# Shaping a minibinder against a Saccharopolyspora zinc-binding protein

Target, an RRQRL motif-containing zinc-binding protein (possibly a single domain of it): MYDQAQRTLTNVELWDGRNVWCHGRIDGLPAFKWGQAPAGLATLAQLHAATPKLQRRRGQDPYAVLFWWSRRFGRRTANLYRVDQAVPAQPMTPRRHEALFKAYLAHFICRSCGQEQAEYLPTTTWMCPACAKAAGTWEIAA

Starting binder, 94 residues: GKAASKKKSASSKEARKSAIFPFAAELLVLYDRLLGSPNSNEEEDKDFEALIEEAMNKAKKILNNDDASEEDLEDLLQELAALYDELQEAIDDQ

Modelled complex:
Amino acid sequence: MYDQAQRTLTNVELWDGRNVWCHGRIDGLPAFKWGQAPAGLATLAQLHAATPKLQRRRGQDPYAVLFWWSRRFGRRTANLYRVDQAVPAQPMTPRRHEALFKAYLAHFICRSCGQEQAEYLPTTTWMCPACAKAAGTWEIAA
Amino acid sequence: GKAASKKKSASSKEARKSAIFPFAAELLVLYDRLLGSPNSNEEEDKDFEALIEEAMNKAKKILNNDDASEEDLEDLLQELAALYDELQEAIDDQ
Repeated sequence: MYDQAQRTLTNVELWDGRNVWCHGRIDGLPAFKWGQAPAGLATLAQLHAATPKLQRRRGQDPYAVLFWWSRRFGRRTANLYRVDQAVPAQPMTPRRHEALFKAYLAHFICRSCGQEQAEYLPTTTWMCPACAKAAGTWEIAA
Repeated sequence: GKAASKKKSASSKEARKSAIFPFAAELLVLYDRLLGSPNSNEEEDKDFEALIEEAMNKAKKILNNDDASEEDLEDLLQELAALYDELQEAIDDQ
């Protein structure tokens, strides 16, 4: 009854003269569904994943908003930035990659017993459930 | 051909697997930075931790296991990307 495809598509002219359809506006900016953003717009993660790697220029304003649905959190949004205004980011070096790998794995090593766990450790305790229970840390229940 | 399709599929899966791990590690660096911020919000941090925990566990399983489907890898990359944007925006607002 109300799951009608609601947001009337509206036309917006982009910075380069392209006319595209958007799903209305969010925070005053043209809104696009996940996977439907026009070429030349990217989220921060998409800039980060670019080859070569990019990052938002400091102070760069968003041009549009990307939206999608998360099972856990409902509607989510991310800002879209013009790619032609982005700047190069530092590349991934072997030394940086190794440091990131070590930091990642440390989140799986219980600081009390030293055993590598199958699951990510809570940042509030840094302990596996057995060690946290033995230490009397109550917030680990459920 | 069939051989080209199979090789392309395997190459795409390998590319996704090799992207996931560094991305998950960078997310943890961003999250650690947010938690160390003087402006941290306990309710928002708790919501992030649940998402971070789920993503890190999925990444760990992929690190230890070759059985992930293309769909599982794509879903994880999408979730990592969403977390990256949220964390980076939160940090930039500091």

The binder's three helices covered a broad site. Helices 1 and 2 met the target helix running from Arg96 to Phe108 and the loop around Tyr120. Helix 3 lay across the target's Leu44, Ala45 and His48 and reached the strands bearing Trp68 and Arg76. All structures and effects described here were computed, and none was measured.

## The Leu44 and Leu100 patches

In step 1, mutating Tyr84 to Arg seemed, by prediction, to hurt binding badly. The tyrosine had rested against target Leu44, Ala45 and His48, with a hydrogen bond to the histidine. The variant could not be placed reliably, perhaps because a flexible, charged chain was a poor substitute for a ring on this largely nonpolar patch.

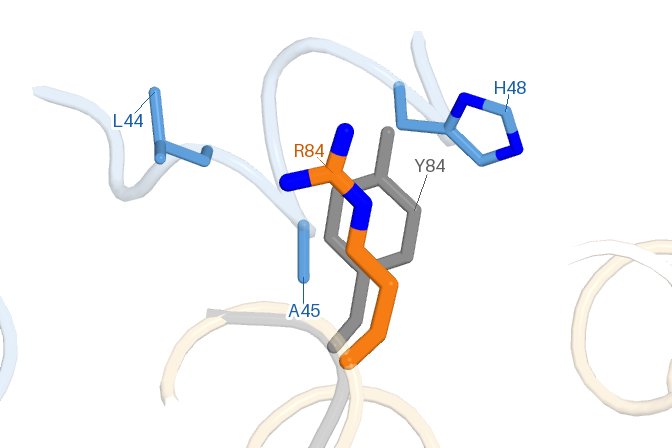
Tyr84 to Arg, overlaid on the earlier pose near target Leu44, Ala45 and His48, with the old side chain gray, the new one orange and target residues blue. Throughout, dashed lines are the polar contacts of just the one model drawn; the description keeps to bonds found in a majority of the models.

For this binder, Glu26 to Phe with Ala59 to Met (step 2) greatly hindered predicted binding. Glu26 had made a hydrogen bond to target His48 and a salt bridge to Arg96, neither possible for phenylalanine. Ala59 had only grazed target Tyr104. With no dependable model of the complex, the blame could not be divided.

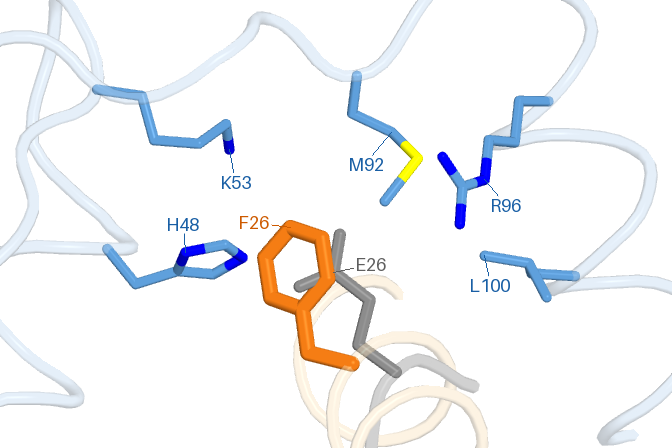
Glu26 to Phe, with target His48, Arg96 and Leu100.

The computed affinity conferred by Asp32 to Ser with Glu89 to Gly (step 3) trailed that of the running best, and the binding mode became uncertain. Asp32 had no consistent partner, whereas Glu89 had hydrogen-bonded to target Asn79 and Tyr81. Losing those bonds was a plausible cause, though not an isolated one.

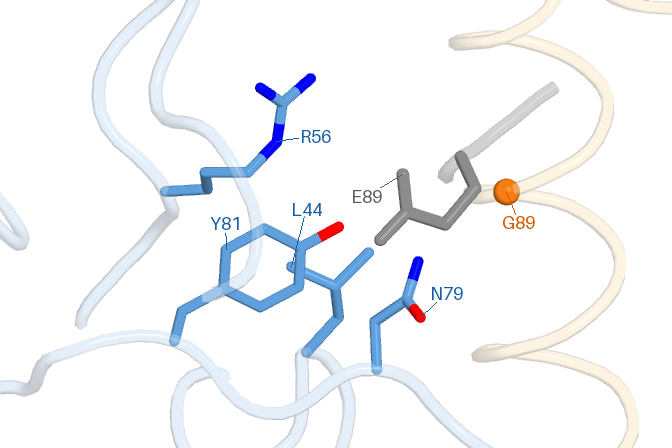
Glu89 to Gly, with target Leu44, Asn79 and Tyr81.

As a variant of the running best, Ala25 to Ile (step 4) was a weaker predicted binder. The alanine had touched target Leu100. No convincing arrangement emerged for isoleucine, whose branch next to the backbone may have been hard to accommodate.

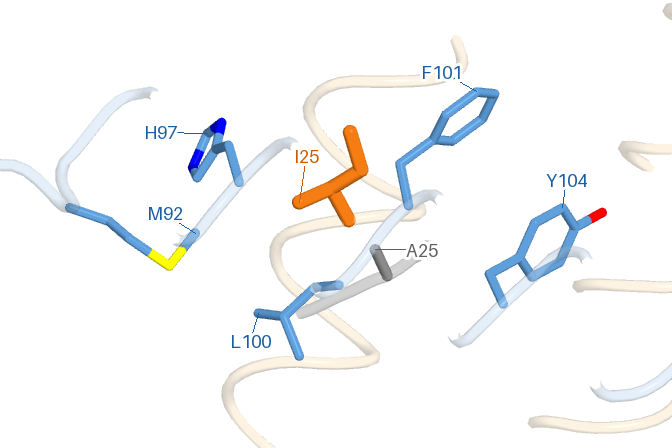
Ala25 to Ile, with target His97, Leu100, Phe101 and Tyr104.

## The aromatic face around Tyr104

In step 5, Phe21 to His seemed to help binding in the model, and it was kept. Both rings lay against target Phe101 and Tyr104, so the contacts did not explain the preference for the smaller, more polar one.

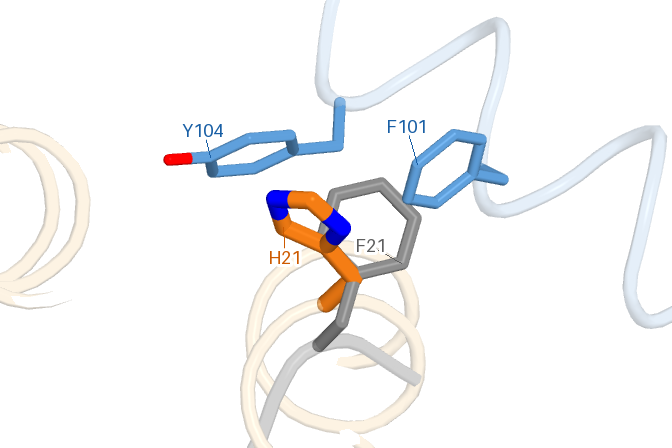
Phe21 to His, with target Phe101 and Tyr104.

Asn57 to Thr, in step 6, hindered predicted binding. Either residue touched target Glu119 and hydrogen-bonded to the backbone of Tyr120. Threonine generally suits helices poorly, but the contacts themselves offered no reason for the loss.

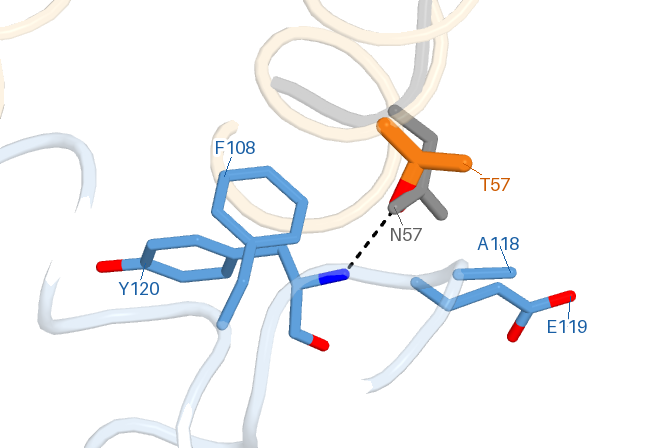
Asn57 to Thr, with target Glu119 and Tyr120.

The modelled affinity with Ala25 to Met (step 7) fell short of the running best's. Alanine now touched target Leu100 and Tyr104, but methionine met only Leu100. Despite gains elsewhere, binder His21 lost target Phe101 and Tyr104, and Pro22 lost His97, suggesting that the longer chain displaced this end of helix 1.

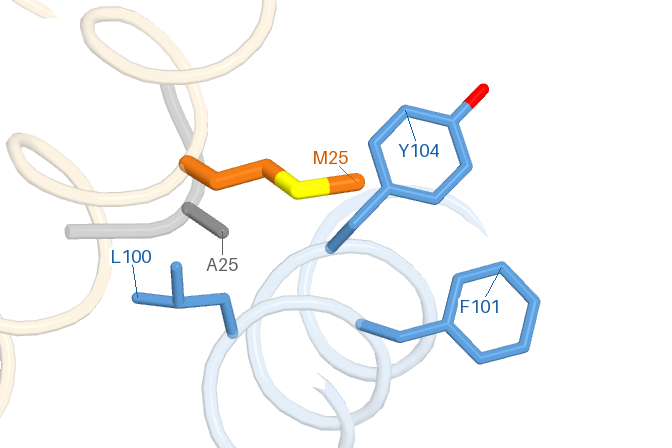
Ala25 to Met, with target Leu100, Phe101 and Tyr104.

Step 8, Met56 to Val, gave a predicted binder about as effective as the running best, and was not adopted. Valine retained target Tyr120 and exchanged Tyr104 for Phe108, apparently an even trade between aromatic partners.

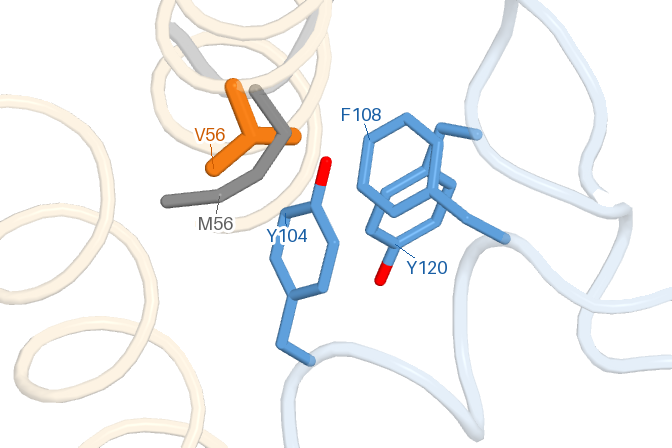
Met56 to Val, with target Tyr104, Phe108 and Tyr120.

## Helix 3 and the flanking loops

In step 9, Leu83 to Gln seemed to hurt computed binding severely, leaving no trustworthy pose. Leucine had only brushed target Arg76, so its target contacts explained little. It may instead have supported the binder's own fold, a role less suited to polar glutamine.

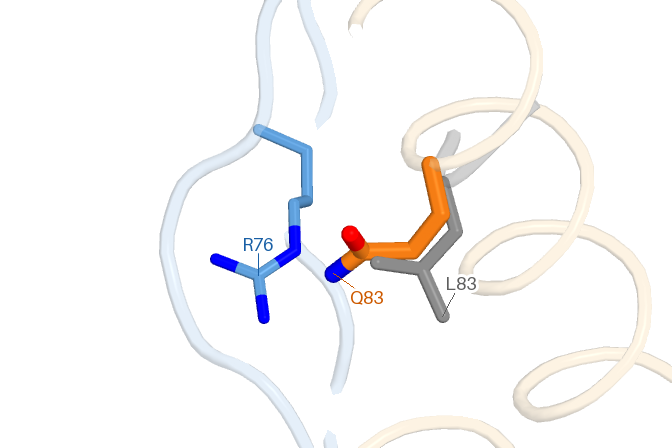
Leu83 to Gln, with target Arg76.

Met56 to Val together with Ala81 to Met (step 10) helped predicted binding, and both were carried forward. Val56 again met target Phe108 and Tyr120. Where Ala81 had scarcely reached target Ala45, methionine spread across Trp34, Ala45 and Gln46. Since the valine alone had been neutral, the gain probably came from Met81 filling spare room.

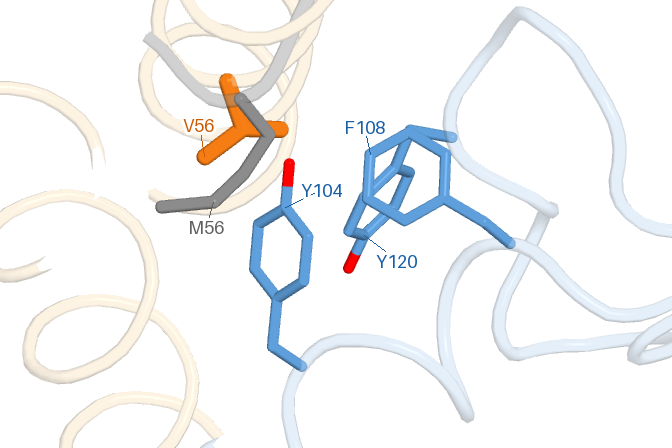
Met56 to Val, with target Tyr104, Phe108 and Tyr120.

The expected affinity with Tyr84 to Phe (step 11) roughly equalled that of the running best, and tyrosine stayed. The ring still covered target Leu44, Ala45 and His48, although the hydrogen bond to His48 was gone. Set beside the arginine result, this suggested that the ring mattered more than its hydroxyl.

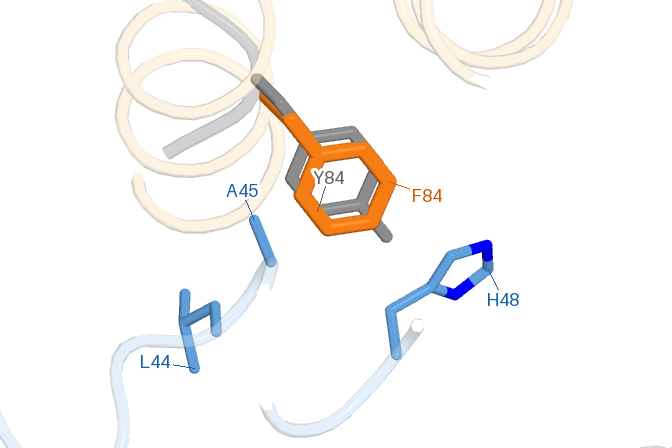
Tyr84 to Phe, with target Leu44, Ala45 and His48.

Lys60 to Arg with Gln78 to Ile (step 12) made a stronger predicted binder, which became the running best. Arginine preserved the contact with target Phe108 and the salt bridge to Glu116, while trading a contact with Ala118 for a hydrogen bond to the Gln117 backbone. Isoleucine added target Trp68 to glutamine's partner Trp34, a natural setting for a hydrophobic chain. Either mutation could have supplied the gain.

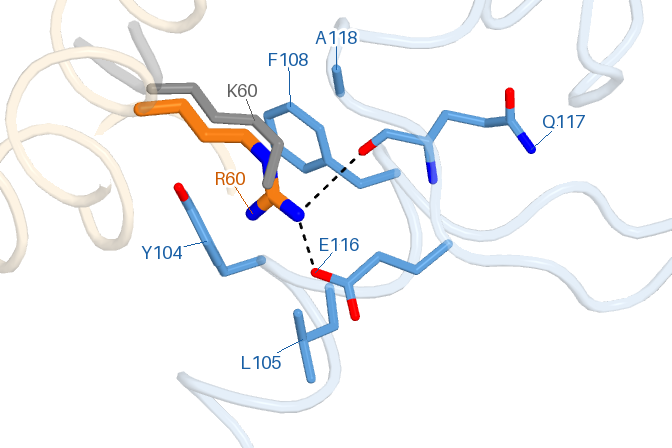
Lys60 to Arg, with target Phe108, Glu116, Gln117 and Ala118.

In step 13, Asp85 to Tyr with Glu89 to Gln seemed very damaging to modelled binding, and the binder's placement was unresolved. Asp85 had hydrogen-bonded to the backbone of target Leu44 and Ala45, much as aspartate often caps the start of a helix. A bulky tyrosine was unlikely to reproduce that. Glutamine also removed the charge behind Glu89's salt bridge to target Arg56.

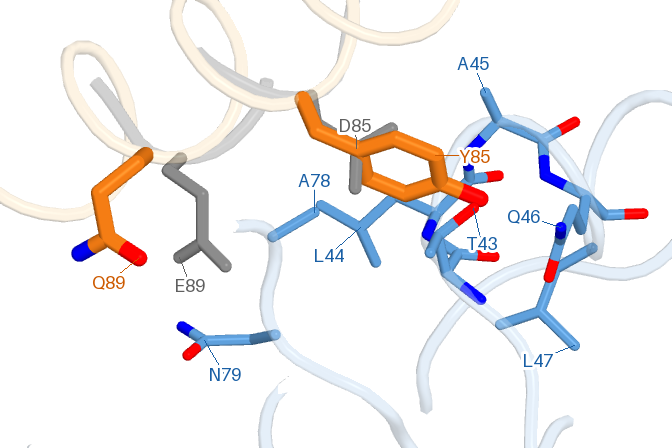
Asp85 to Tyr and Glu89 to Gln, overlaid on the earlier pose near target Leu44, Ala45 and Asn79.

Leu35 to Phe with Glu89 to Asn (step 14) strongly hindered predicted binding. Phe35 lacked leucine's contact with target Thr123. The short, neutral Asn89 only skimmed target Leu44, Arg56 and Tyr81, without glutamate's salt bridge or hydrogen bonds. Binder Glu49 also let go of target Tyr120 and Thr123, so the damage may have arisen on both sides of the site.

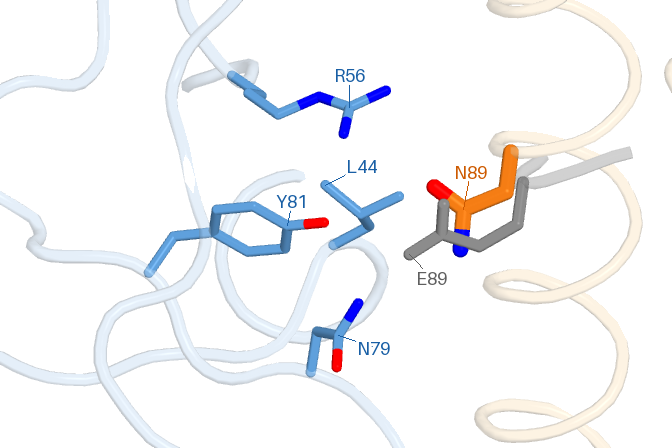
Glu89 to Asn, with target Leu44, Arg56, Asn79 and Tyr81.

The computed affinity conferred by Tyr84 to Phe with Gln88 to Phe (step 15) lagged far behind the running best's. Both positions kept their target neighbours, Leu44 among them, and Phe84 again lacked the His48 hydrogen bond. More distant contacts vanished, including binder Glu79's salt bridge to target Arg76. Phe84 had been tolerated in an earlier background, so suspicion fell on Phe88 or on the two rings together.

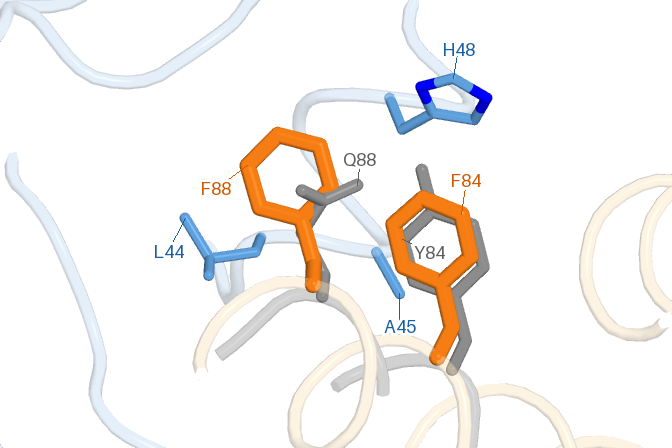
Tyr84 to Phe and Gln88 to Phe, with target Leu44, Ala45 and His48.

## The Phe101 and Phe73 surfaces

With Ala25 to Met and Ala82 to Gly (step 16), the design was a stronger predicted binder, and both mutations were kept. In place of alanine's contacts with target Leu100 and Tyr104, Met25 reached His97, Phe101 and Tyr104. Gly82 loosened the contact with target Trp68. Methionine had been unfavorable in step 7, so its fit appeared to depend on context, whether the glycine or the mutations adopted in between.

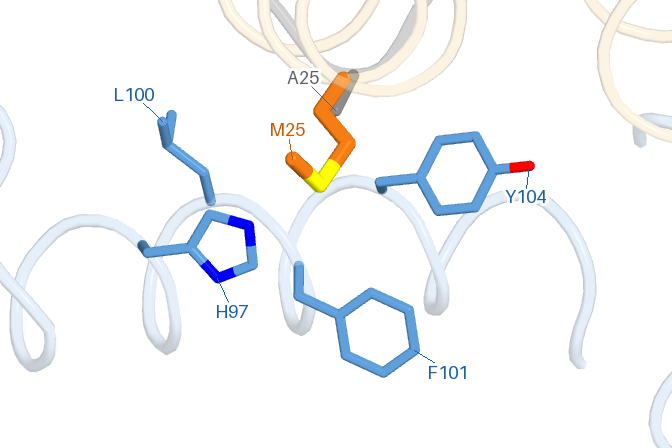
Ala25 to Met, with target His97, Leu100, Phe101 and Tyr104.

In step 17, Glu79 to Asp seemed to help predicted binding and was retained. Glutamate had only glanced off target Phe73. Aspartate settled against that ring, hydrogen-bonded to Ser70 and formed a salt bridge with Arg72, which binder Glu54 gave up. Binder Glu54, Ala55 and Leu83 also gained contact with Phe73, suggesting that the shorter acid let this loop sit closer.

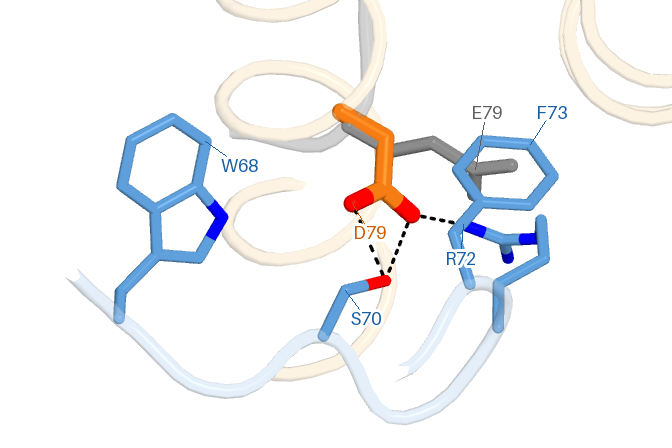
Glu79 to Asp, with target Ser70, Arg72 and Phe73.

Leu83 to Ser with Asp85 to Glu (step 18) sharply hindered binding in the prediction, and no reliable complex was found. Serine removed the hydrophobic chain that now met target Phe73. Glutamate kept the charge but may have been too long for aspartate's bonds to the target's Leu44 and Ala45 backbone. Their separate effects remained unknown.

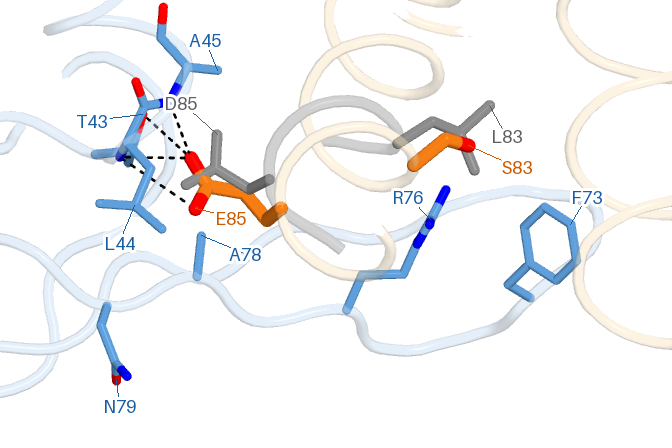
Leu83 to Ser and Asp85 to Glu, with target Leu44, Ala45 and Phe73.

## What the target asked of a binder

The best design came from step 17 and carried His21, Met25, Val56, Arg60, Ile78, Asp79, Met81 and Gly82. Its interface was modelled with confidence, and its predicted binding far exceeded that of the starting design.

Final binder: GKAASKKKSASSKEARKSAIHPFAMELLVLYDRLLGSPNSNEEEDKDFEALIEEAVNKARKILNNDDASEEDLEDLLIDLMGLYDELQEAIDDQ

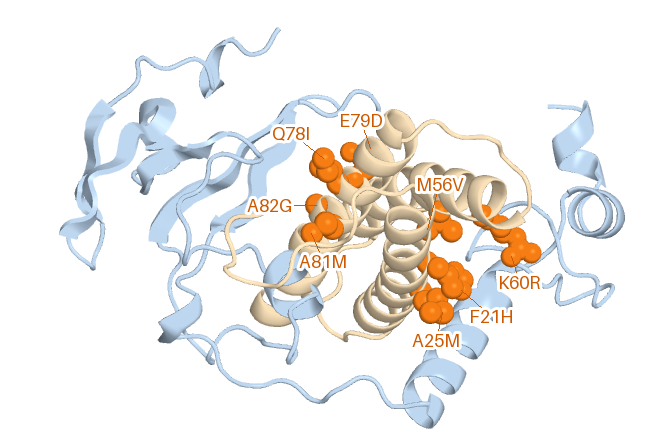
The whole final complex, with the target pale blue, the binder pale orange and side chains that differ from the start as orange spheres.

On helix 3, the predictions favored an aromatic ring at 84 over target Leu44, Ala45 and His48, a methionine at 81 reaching Ala45 and Gln46, and leucine at 83. Acids marked the polar anchors: Asp79 at the target's Ser70–Phe73 loop, Asp85 at the Leu44–Ala45 backbone, and Glu89 at Arg56, Asn79 and Tyr81. Ile78 beside the target's tryptophans and Arg60 beside Glu116 were favored as a pair.

On helices 1 and 2, the favored design placed His21 against target Phe101 and Tyr104, Glu26 by His48 and Arg96, a hydrophobic residue at 56 and asparagine at 57. Met25 was favored only in the later setting with Gly82.

The predictions argued against arginine at 84, polar residues at 83, isoleucine at 25, threonine at 57 and paired phenylalanines at 84 and 88. Every variant that replaced Glu26, Asp85 or Glu89 also fared worse, although each carried a second mutation.